# Mutating a minibinder against bacterial Neuromedin U

The target is a bacterial protein annotated as Neuromedin U.

Target sequence: MRTLPGVIGLLMLLPAISQADEPDAIEKATNPLHLSTSVAVQDYYTPELYGSDRHTNDTLFRATVPVAANDWVPVPQILRMTVPLATRPQPQGYSTGLGDINLFDIFLLKQDGVRIGVGPLITASTASEDELGSGKWQAGLSAIVMKSTPQWMAGTLVQWQKSFAGDDARRDVETATFQPIVIYKLPQGWYLRTSGIWSFNRENDDYYIPVGLGGGRAWKMGGNVVSAFIEPQWTVAHQGDGVPKFTLFAGVSIVM

Starting binder: MVAYEESPNYYYFYDNGLWYYFYVDKDDGKPYFYKYEDGRRPRDRDADYYRKRYKNVKFRFKRR

Backbone model:
């Protein structure tokens, strides 16, 4: 039986601040359509599920790479890869291992005022154990719209994906998600945040609606921006068992 | 759906974030389904409720 690591990845915020660049640092660290290379480690810890007192955890390793407009593709692109290290219950104890790797590619179609991006995504059937992933390869579409001012940033990431290959003994997957994102910018690189991902299972009509309120800080470190945040999220509506009651979301990132 | 054998005629499977358990009664040959609560096998549940939920599910058996 494996002991479950209760890892909440939170870095101590250090007072290494460039005050002249505070709104730009927050924007760079939090806007999914910002054209910068970044790496992040994020964690979703769910201490209890509806229908169970068991917990789950996902540690996400994310890398984002911009691609400049060029002769082949006349708009900028944003590529993001997510590698999950998932923890899920077993009948006795827990398993931890590689989950399903995800990649999306966003074509940035509008940059003035409101930023709009769309593009494909794929989720690979890479989980190391059946409970750590779907057993299915999935493909879909993403759309992002974001607007920023010196005081706030708001928008949403919408995704849809559907299984097209994999283990034929596993359930087909079709999921739609809606992630409203709001950042309220504060002095000295601090910010308030909400970013719960509303999840809709199109195969069985189950869903859950997490709403979070947290905070974070972004600061310059040399030529880079570093950020850390924590965001408790409460499920305010749901249908079905096995979805989170409450999740603690936290992360750290370096944006170059 | 993938099921794992725990012992002869006793199986468990994962569905929608939760684990379930069933056994195949040697006398009538029928499966009896239960929720696998808290990492423990429940002794008494409404087997008819879960049987209706899973009676038409095809299982493929794997070894752990």
């Amino acid at each position: 039986m494996r002991t479950l690591p209760g890892v909440i990845g939170l870095l101590m915020l250090l007072p290494a601040i460039s005050q002249a660049d505070e709104p730009d640092a927050i924007e760079k660290a939090t806007n999914p359509l910002h054209l910068s290379t970044s790496v992040a480690v994020q964690d979703y810890y769910t201490p209890e599920l509806y229908g169970s007192d068991r917990h789950t955890n996902d540690t996400l390793f994310r890398a984002t790479v911009p691609v400049a407009a060029n002769d082949w593709v006349p708009v900028p692109q944003i590529l993001r890869m997510t590698v999950p290290l998932a923890t899920r219950p077993q009948p006795q104890g827990y398993s931890t291992g590689l989950g399903d790797i995800n990649l999306f590619d966003i074509f940035l179609l509008k940059q003035d005022g409101v930023r709009i991006g769309v593009g494909p995504l794929i989720t690979a059937s890479t989980a190391s154990e059946d409970e750590l992933g779907s057993g299915k390869w999935q493909a879909g579409l993403s759309a992002i719209v974001m607007k920023s001012t010196p005081q706030w940033m708001a928008g949403t990431l919408v995704q849809w994906q559907k299984s097209f290959a994999g283990d034929d003994a596993r359930r087909d997957v079709e999921t739609a998600t809606f992630q409203p994102i709001v950042i309220y910018k504060l002095p000295q690189g601090w910010y308030l945040r909400t970013s719960g991902i509303w999840s809709f299972n199109r195969e069985n009509d189950d869903y859950y609606i997490p709403v979070g309120l947290g905070g974070g800080r972004a600061w310059k470190m040399g030529g880079n921006v570093v950020s850390a945040f924590i965001e408790p999220q409460w499920t305010v509506a749901h249908q079905g068992d096995g979805v989170p009651k409450f999740t603690l979301f936290a992360g750290v990132s370096i944006v170059m | 759906m993938v099921a794992y054998e725990e012992s002869p005629n006793y199986y468990y499977f994962y569905d929608n974030g939760l684990w379930y358990y069933f056994y195949v009664d040697k006398d009538d040959g029928k499966p009896y389904f239960y929720k696998y609560e808290d990492g423990r096998r429940p002794r008494d549940r409404d087997a008819d409720y879960y049987r209706k939920r899973y009676k038409n599910v095809k299982f493929r058996f794997k070894r752990r």

Every structure and outcome here is a prediction, with no binding measurement behind it.

## The binder's outer strands and the target's acidic residues

Problem 1. Binder E37, in a loop, has no steady target contact, while K62, on the last strand, forms salt bridges with target D130 and D167. What follows from E to D at position 37 and K to R at position 62?

Solution. The design ranks better, and both mutations are carried forward. D37 packs against and hydrogen-bonds to target S52, while R62 bridges only to D167. The shorter acid may suit S52, but this step cannot separate the two effects.

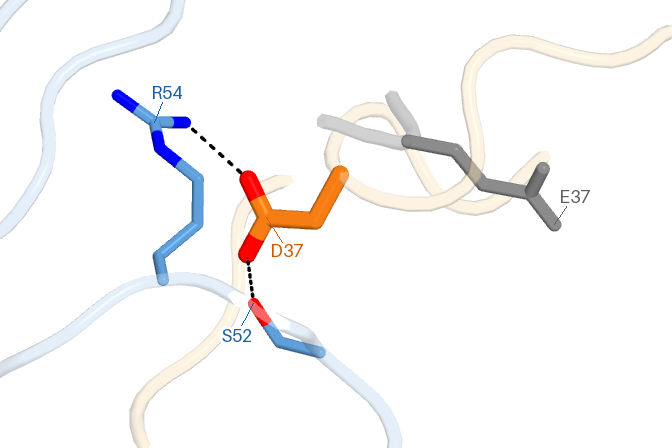
E to D at position 37 near target S52 and R54, with the old side chain gray, the new one orange and target residues blue. Dashes in these pictures mark polar contacts in a single prediction; the text counts only contacts that most of the models share.

Problem 2. Binder Y4 hydrogen-bonds to target D130, and L18 rests on target D241 and G242. How do Y to F at position 4 and L to W at position 18 fare?

Solution. They rank far worse than the best design so far, and the binder cannot be placed reliably. Phenylalanine lacks the bonding hydroxyl and tryptophan may crowd its site; either could be responsible.

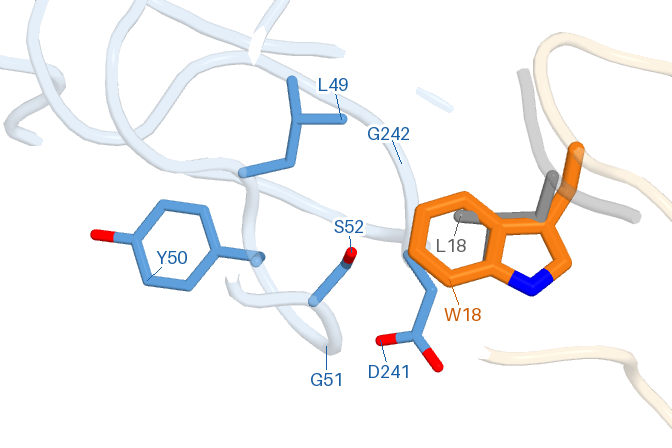
L to W at position 18, with target L49 to S52, D241 and G242.

Problem 3. Binder E6 makes no lasting target contact, and R62 pairs with target D167. What do E to L at position 6 and R to K at position 62 do?

Solution. The modelled interface deteriorates. L6 also stays clear of the target, and K62 pairs with D130 instead. One salt bridge replaces another, so the contacts leave the decline unexplained.

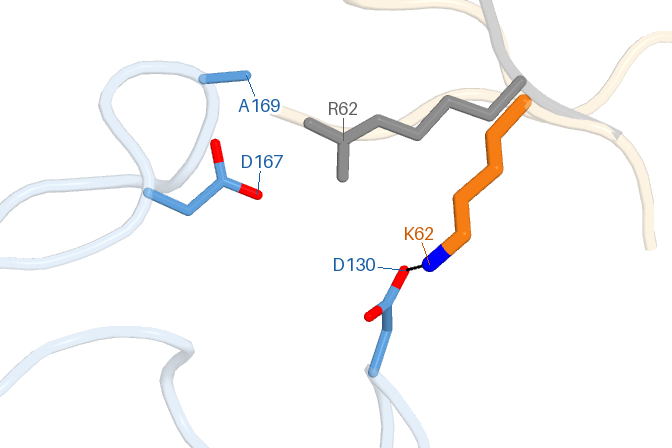
R to K at position 62, with target D130, D167 and A169.

Problem 4. Binder K35, on the fourth strand, bridges to target D241, and R62 to D167. What about K to Y at position 35 with R to K at position 62?

Solution. This variant is inferior by the score. Y35 holds no steady contact, and K62 again turns to D130. Binder Y50 gains a hydrogen bond to D241, but binder Y36 leaves target P91. Losing the positive charge beside D241 plausibly contributes.

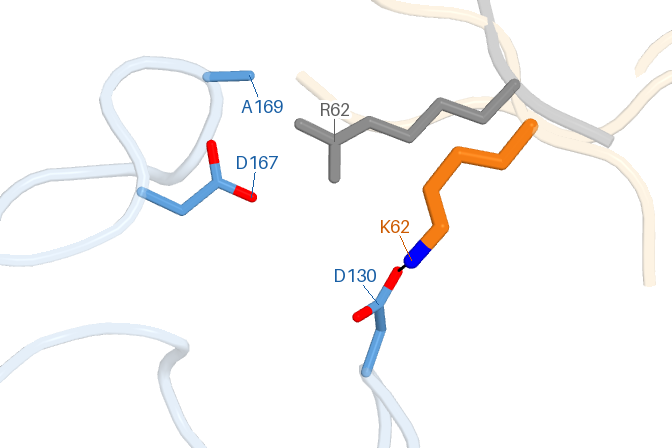
R to K at position 62, beside target D130, D167 and A169.

Problem 5. Binder Y4 bonds to target D130, Y12 lies against P91, and N16 grazes N201, N204, D241 and G242. What comes of Y to N at position 4, Y to M at position 12 and N to T at position 16?

Solution. Together they are predicted to impair binding. M12 still meets P91 and T16 brushes D241 and G242, but N4 loses D130, perhaps being too short. Binder R62 switches from D167 to D130, D15 stops packing on target R171, and R64 loses target E129.

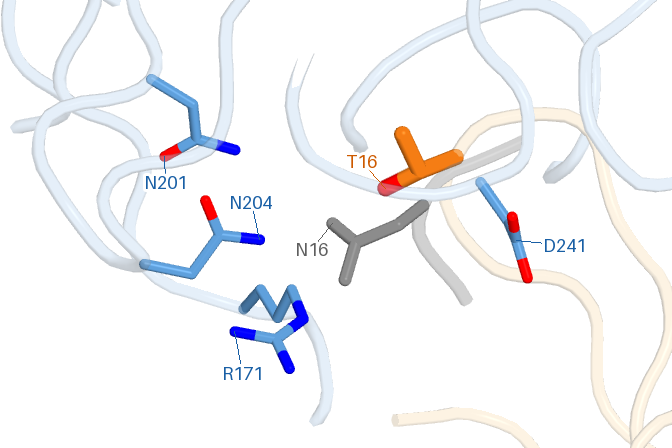
N to T at position 16, with target R171, N201, N204 and D241.

Problem 6. Binder Y14, on the second strand, packs against target E131, and helical Y54 only skims target R171. Do Y to Q at position 14 and Y to F at position 54 matter?

Solution. The design ranks about the same and is not kept. Q14 still meets E131, suggesting that this contact needs no ring. F54 has no steady contact, and binder D15 loses its packing on R171 and R64 its bridge to target E129.

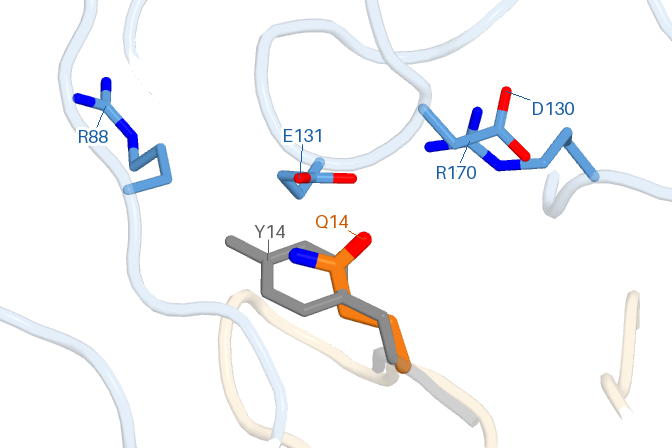
Y to Q at position 14, with target R88, D130, E131 and R170.

Problem 7. The binder's last residue, R64, forms salt bridges with target E129 and E131. What does R to N at position 64 do?

Solution. The modelled interface deteriorates. N64 holds neither glutamate, although binder R62 picks up target D130. This lone mutation suggests that the acidic patch favors a long, positive side chain here.

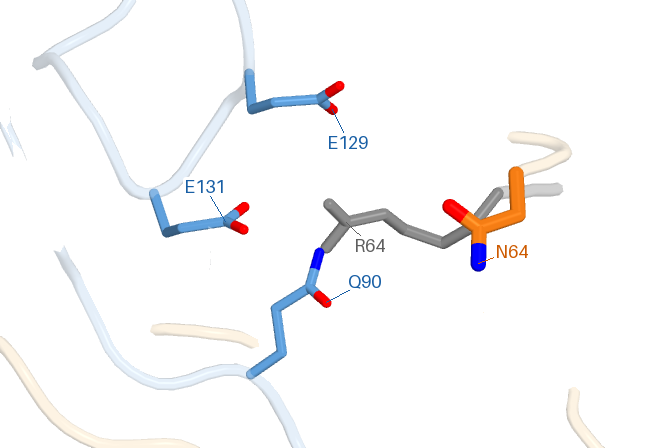
R to N at position 64, with target Q90, E129 and E131.

## Around target S52, R171 and G242

Problem 8. Binder Y4 bonds to target D130, L18 sits on D241 and G242, and D37 bonds to S52. How do Y to V at position 4, L to M at position 18 and D to F at position 37 compare?

Solution. The variant ranks worse, with no dependable binding arrangement. Valine and phenylalanine cannot make the side-chain hydrogen bonds of the residues they replace, a possible cause, though methionine may contribute too.

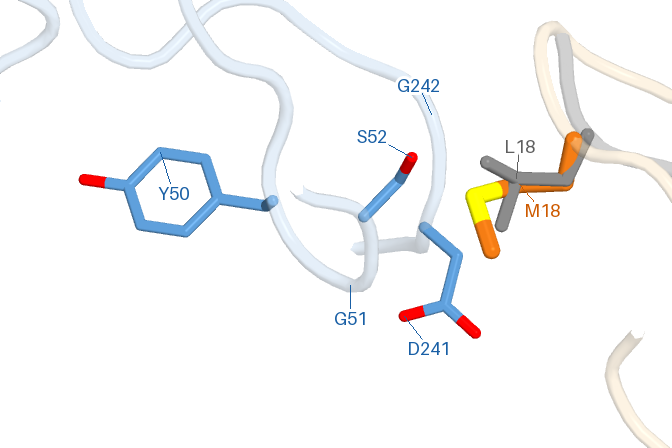
L to M at position 18, with target Y50, G51, S52, D241 and G242.

Problem 9. Binder D37 bonds to target S52, R60 bridges to D168 and packs on A169, and R62 bridges to D167. What follows from D to F at position 37, R to I at position 60 and R to K at position 62?

Solution. The result is far inferior by the score, and its placement is uncertain. Two charged residues with polar partners become hydrophobic, which probably suits this surface poorly.

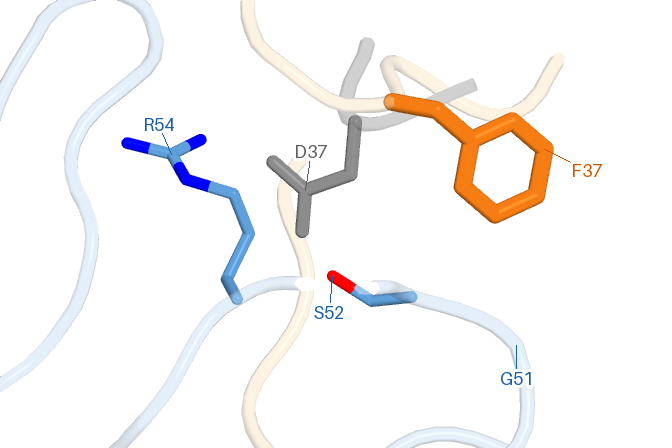
D to F at position 37, with target G51, S52 and R54.

Problem 10. Two binder loop residues change: N16, which grazes target N201, N204, D241 and G242, and Y36, which lies on target P91. What do N to K at position 16 and Y to K at position 36 do?

Solution. They are predicted to impair binding, and no trustworthy pose emerges. Lysine may be a poor substitute for a ring against proline, or may be repelled by target R171 near position 16.

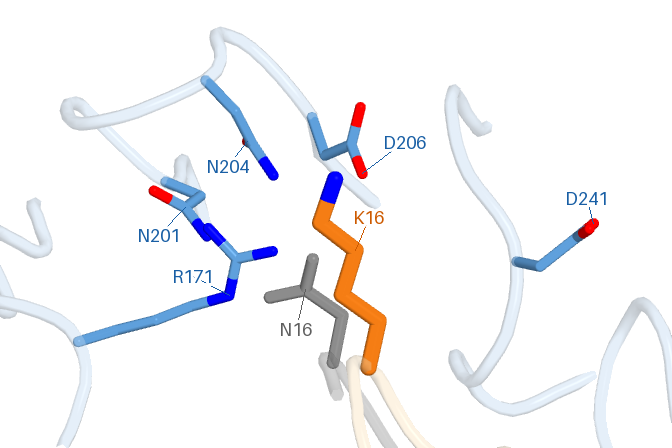
N to K at position 16, with target R171, N201, N204, D206 and D241.

Problem 11. Binder V2 packs on target A169, N56 has no stable contact, and R62 pairs with target D167. What about V to I at position 2, N to D at position 56 and R to K at position 62?

Solution. The design is roughly level by the score and is not adopted. I2 packs on target R170, D56 stays free, and K62 pairs with D130. Binder D38 now touches target D53 and bonds to its backbone. Lysine at 62 thus appears tolerable in some combinations.

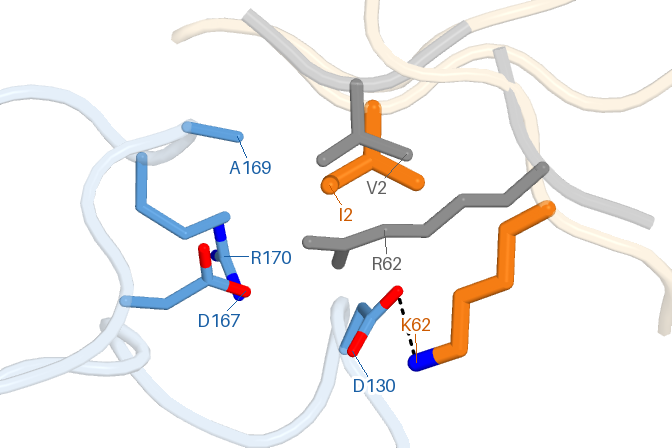
V to I at position 2 and R to K at position 62, with target D130, D167, A169 and R170.

Problem 12. Binder V2 touches target A169, and L18, on the third strand, touches D241 and G242. How do V to A at position 2 and L to P at position 18 fare?

Solution. The design ranks far worse and lacks a reliable pose. Proline has no backbone amide hydrogen and may disrupt the strand, while alanine offers less packing surface.

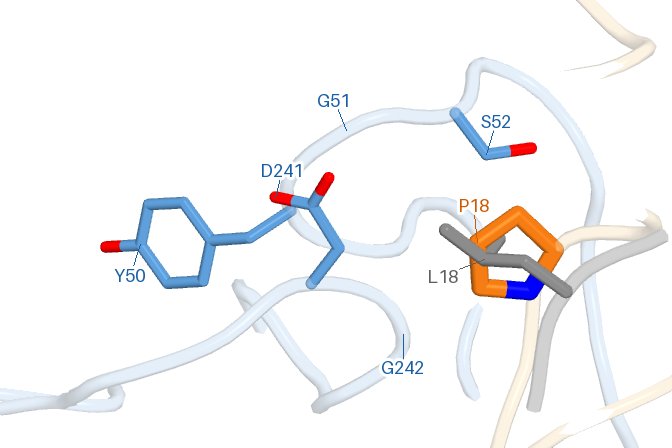
L to P at position 18, with target Y50, G51, S52, D241 and G242.

Problem 13. Binder D15 forms a salt bridge with target R171, D37 bonds to S52, and R64 bridges to E129 and E131. What results from D to Y at position 15, D to T at position 37 and R to E at position 64?

Solution. The mutations are predicted to impair binding greatly, leaving the binder's position unresolved. Position 15 loses its complementary charge and E64 would face two like charges, both plausible penalties.

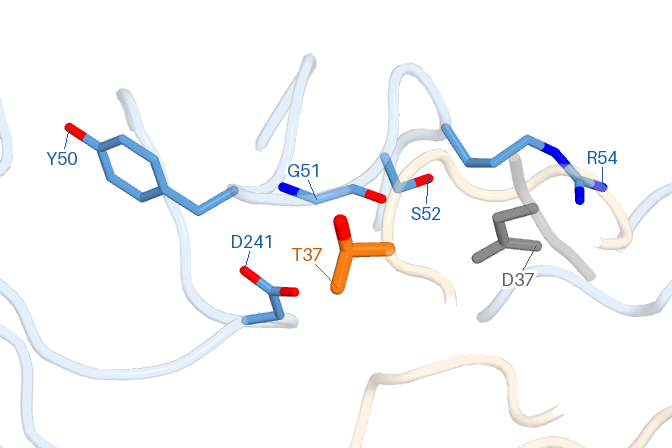
D to T at position 37, laid onto the earlier design's pose, with target Y50, G51, S52, R54 and D241.

Problem 14. Binder D15 packs and pairs with target R171, and G17, in a loop, just reaches target L49 and G242. What do D to Y at position 15 and G to W at position 17 bring?

Solution. The variant is inferior by the score, again without a credible pose. Tyrosine cannot form the salt bridge, and tryptophan may not fit a turn built around glycine.

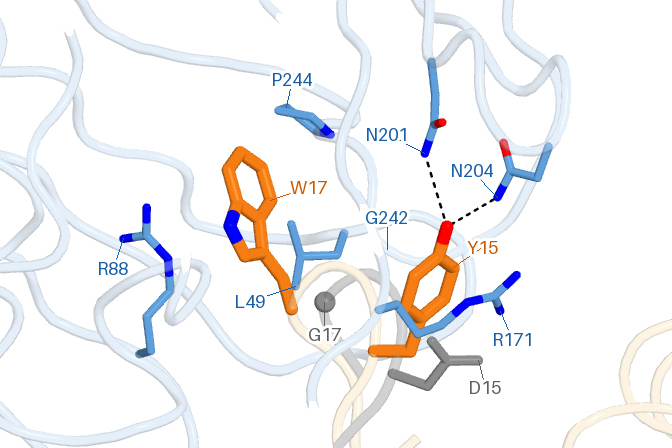
G to W at position 17 and D to Y at position 15, with target L49, R88, R171, N201, N204, G242 and P244.

## Around target P89, Q90 and P91

Problem 15. Binder W19, on the third strand, hydrogen-bonds to the backbone of target P89 and packs on Q90, P91 and E131. What does W to L at position 19 do?

Solution. The modelled interface improves greatly, and this becomes the best design so far. L19 packs on P89, Q90 and P91 without the hydrogen bond. Binder L18 leaves target D241 for L49 and P89, D15 stops packing on R171, and D37 approaches the like charge of target D53. The rearranged hydrophobic packing may account for the gain in this background.

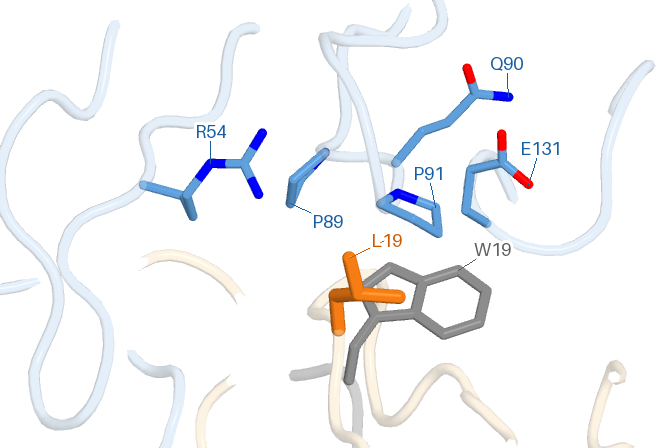
W to L at position 19, with target R54, P89, Q90, P91 and E131.

Problem 16. Binder P8, in a loop, has no steady target contact, and L19 covers target P89 to P91. What follows from P to D at position 8 and L to W at position 19?

Solution. The design ranks worse, so L19 stays. The pose shifts, W19 regains its earlier contacts, and D8 holds none. Binder L18 returns from target L49 and P89 to D241, and V2 leaves A169. Undoing the previous packing may be costly here, though D8 could share the responsibility.

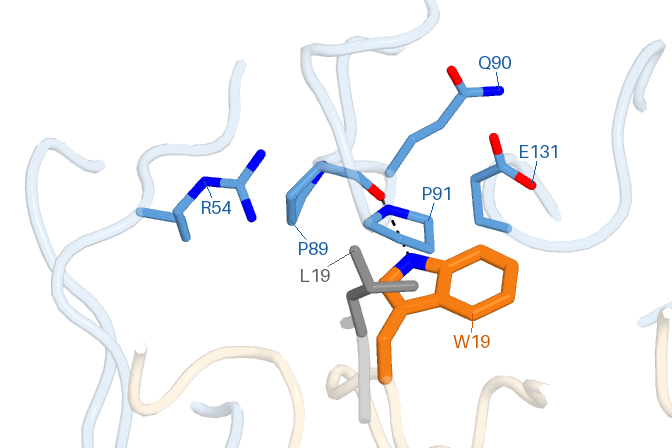
L to W at position 19, with target R54, P89, Q90, P91 and E131.

Problem 17. Binder loop residues N9 and V57 lack steady target contacts, while L19 covers target P89 to P91. What about N to G at position 9, L to W at position 19 and V to G at position 57?

Solution. This combination is superior by the score, and all three mutations are carried forward. The pose shifts, with W19, L18 and V2 changing partners as in the previous step. Binder D15 also packs on target R171 again, and D37 bonds to S52. Neither glycine holds a target contact, so they may act by relaxing the binder's loops. The preferred residue at 19 seems to depend on its background.

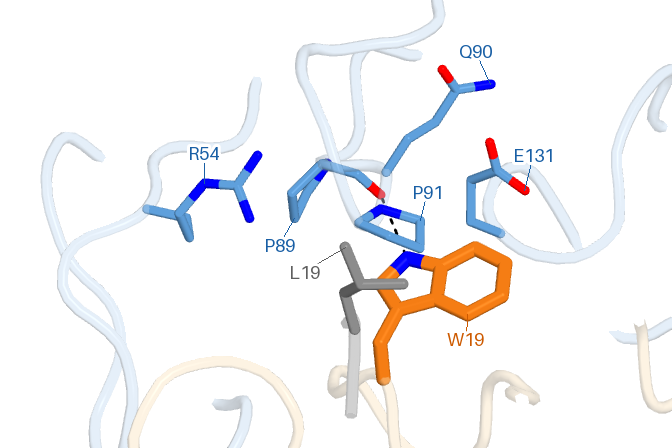
L to W at position 19, beside target R54, P89, Q90, P91 and E131.

Problem 18. Binder Y14 packs on target E131, N16 now on R171, and Y36 on P91. What do Y to W at position 14, N to G at position 16 and Y to F at position 36 do?

Solution. Predicted binding is essentially unchanged, and the mutations are not kept. W14 adds target R88 and P89, G16 only brushes D241 and G242, and F36 retains P91. Binder D37 gains packing on S52. Gains and losses may cancel, and the hydroxyl at 36 looks dispensable.

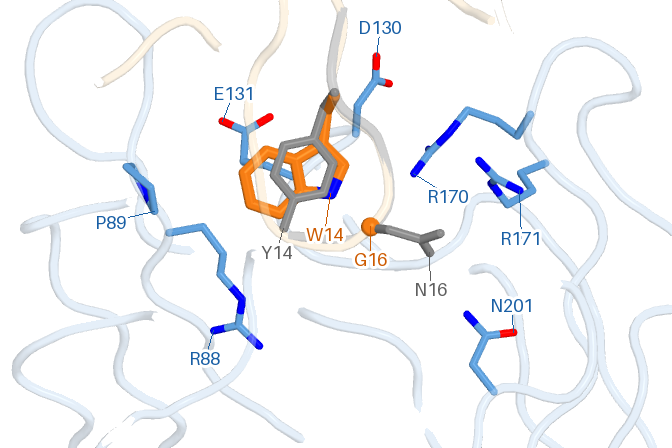
Y to W at position 14 and N to G at position 16, with target R88, P89, D130, E131, R170, R171 and N201.

## The whole interface

The best design overall comes from step 17 and ranks far better than the start, with a confidently predicted interface. It carries N to G at position 9, E to D at position 37, V to G at position 57 and K to R at position 62.

Final binder: MVAYEESPGYYYFYDNGLWYYFYVDKDDGKPYFYKYDDGRRPRDRDADYYRKRYKNGKFRFRRR

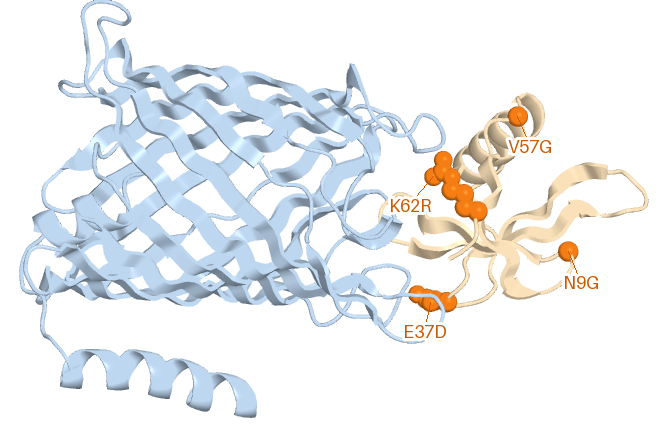
The final complex, with the target pale blue, the binder pale orange and side chains that differ from the start as orange spheres.

The predictions favor complementary charges. Most clearly, binder R64 suits target E129 and E131. Binder R62 pairs with target D167, K35 with D241, and R43 and R45 with D206, while the acids D15 and D37 meet target R171 and R54. Hydrogen bonds link binder Y4 to target D130, D37 to S52, and the M1 backbone to A169.

They also favor nonpolar surface against target P91, from binder positions 12, 19 and 36, and leucine at 18 beside target G242. Position 19 takes leucine or tryptophan depending on background, with tryptophan ranking best alongside glycines at 9 and 57. Position 14 appears permissive.

The predictions argue against removing or reversing the charge at 64. With less certainty, since these mutations came in groups, they disfavor replacing Y4, D15, L18 or K35, hydrophobic residues at 37 and 60, tryptophan at 17, and lysine at 16 and 36.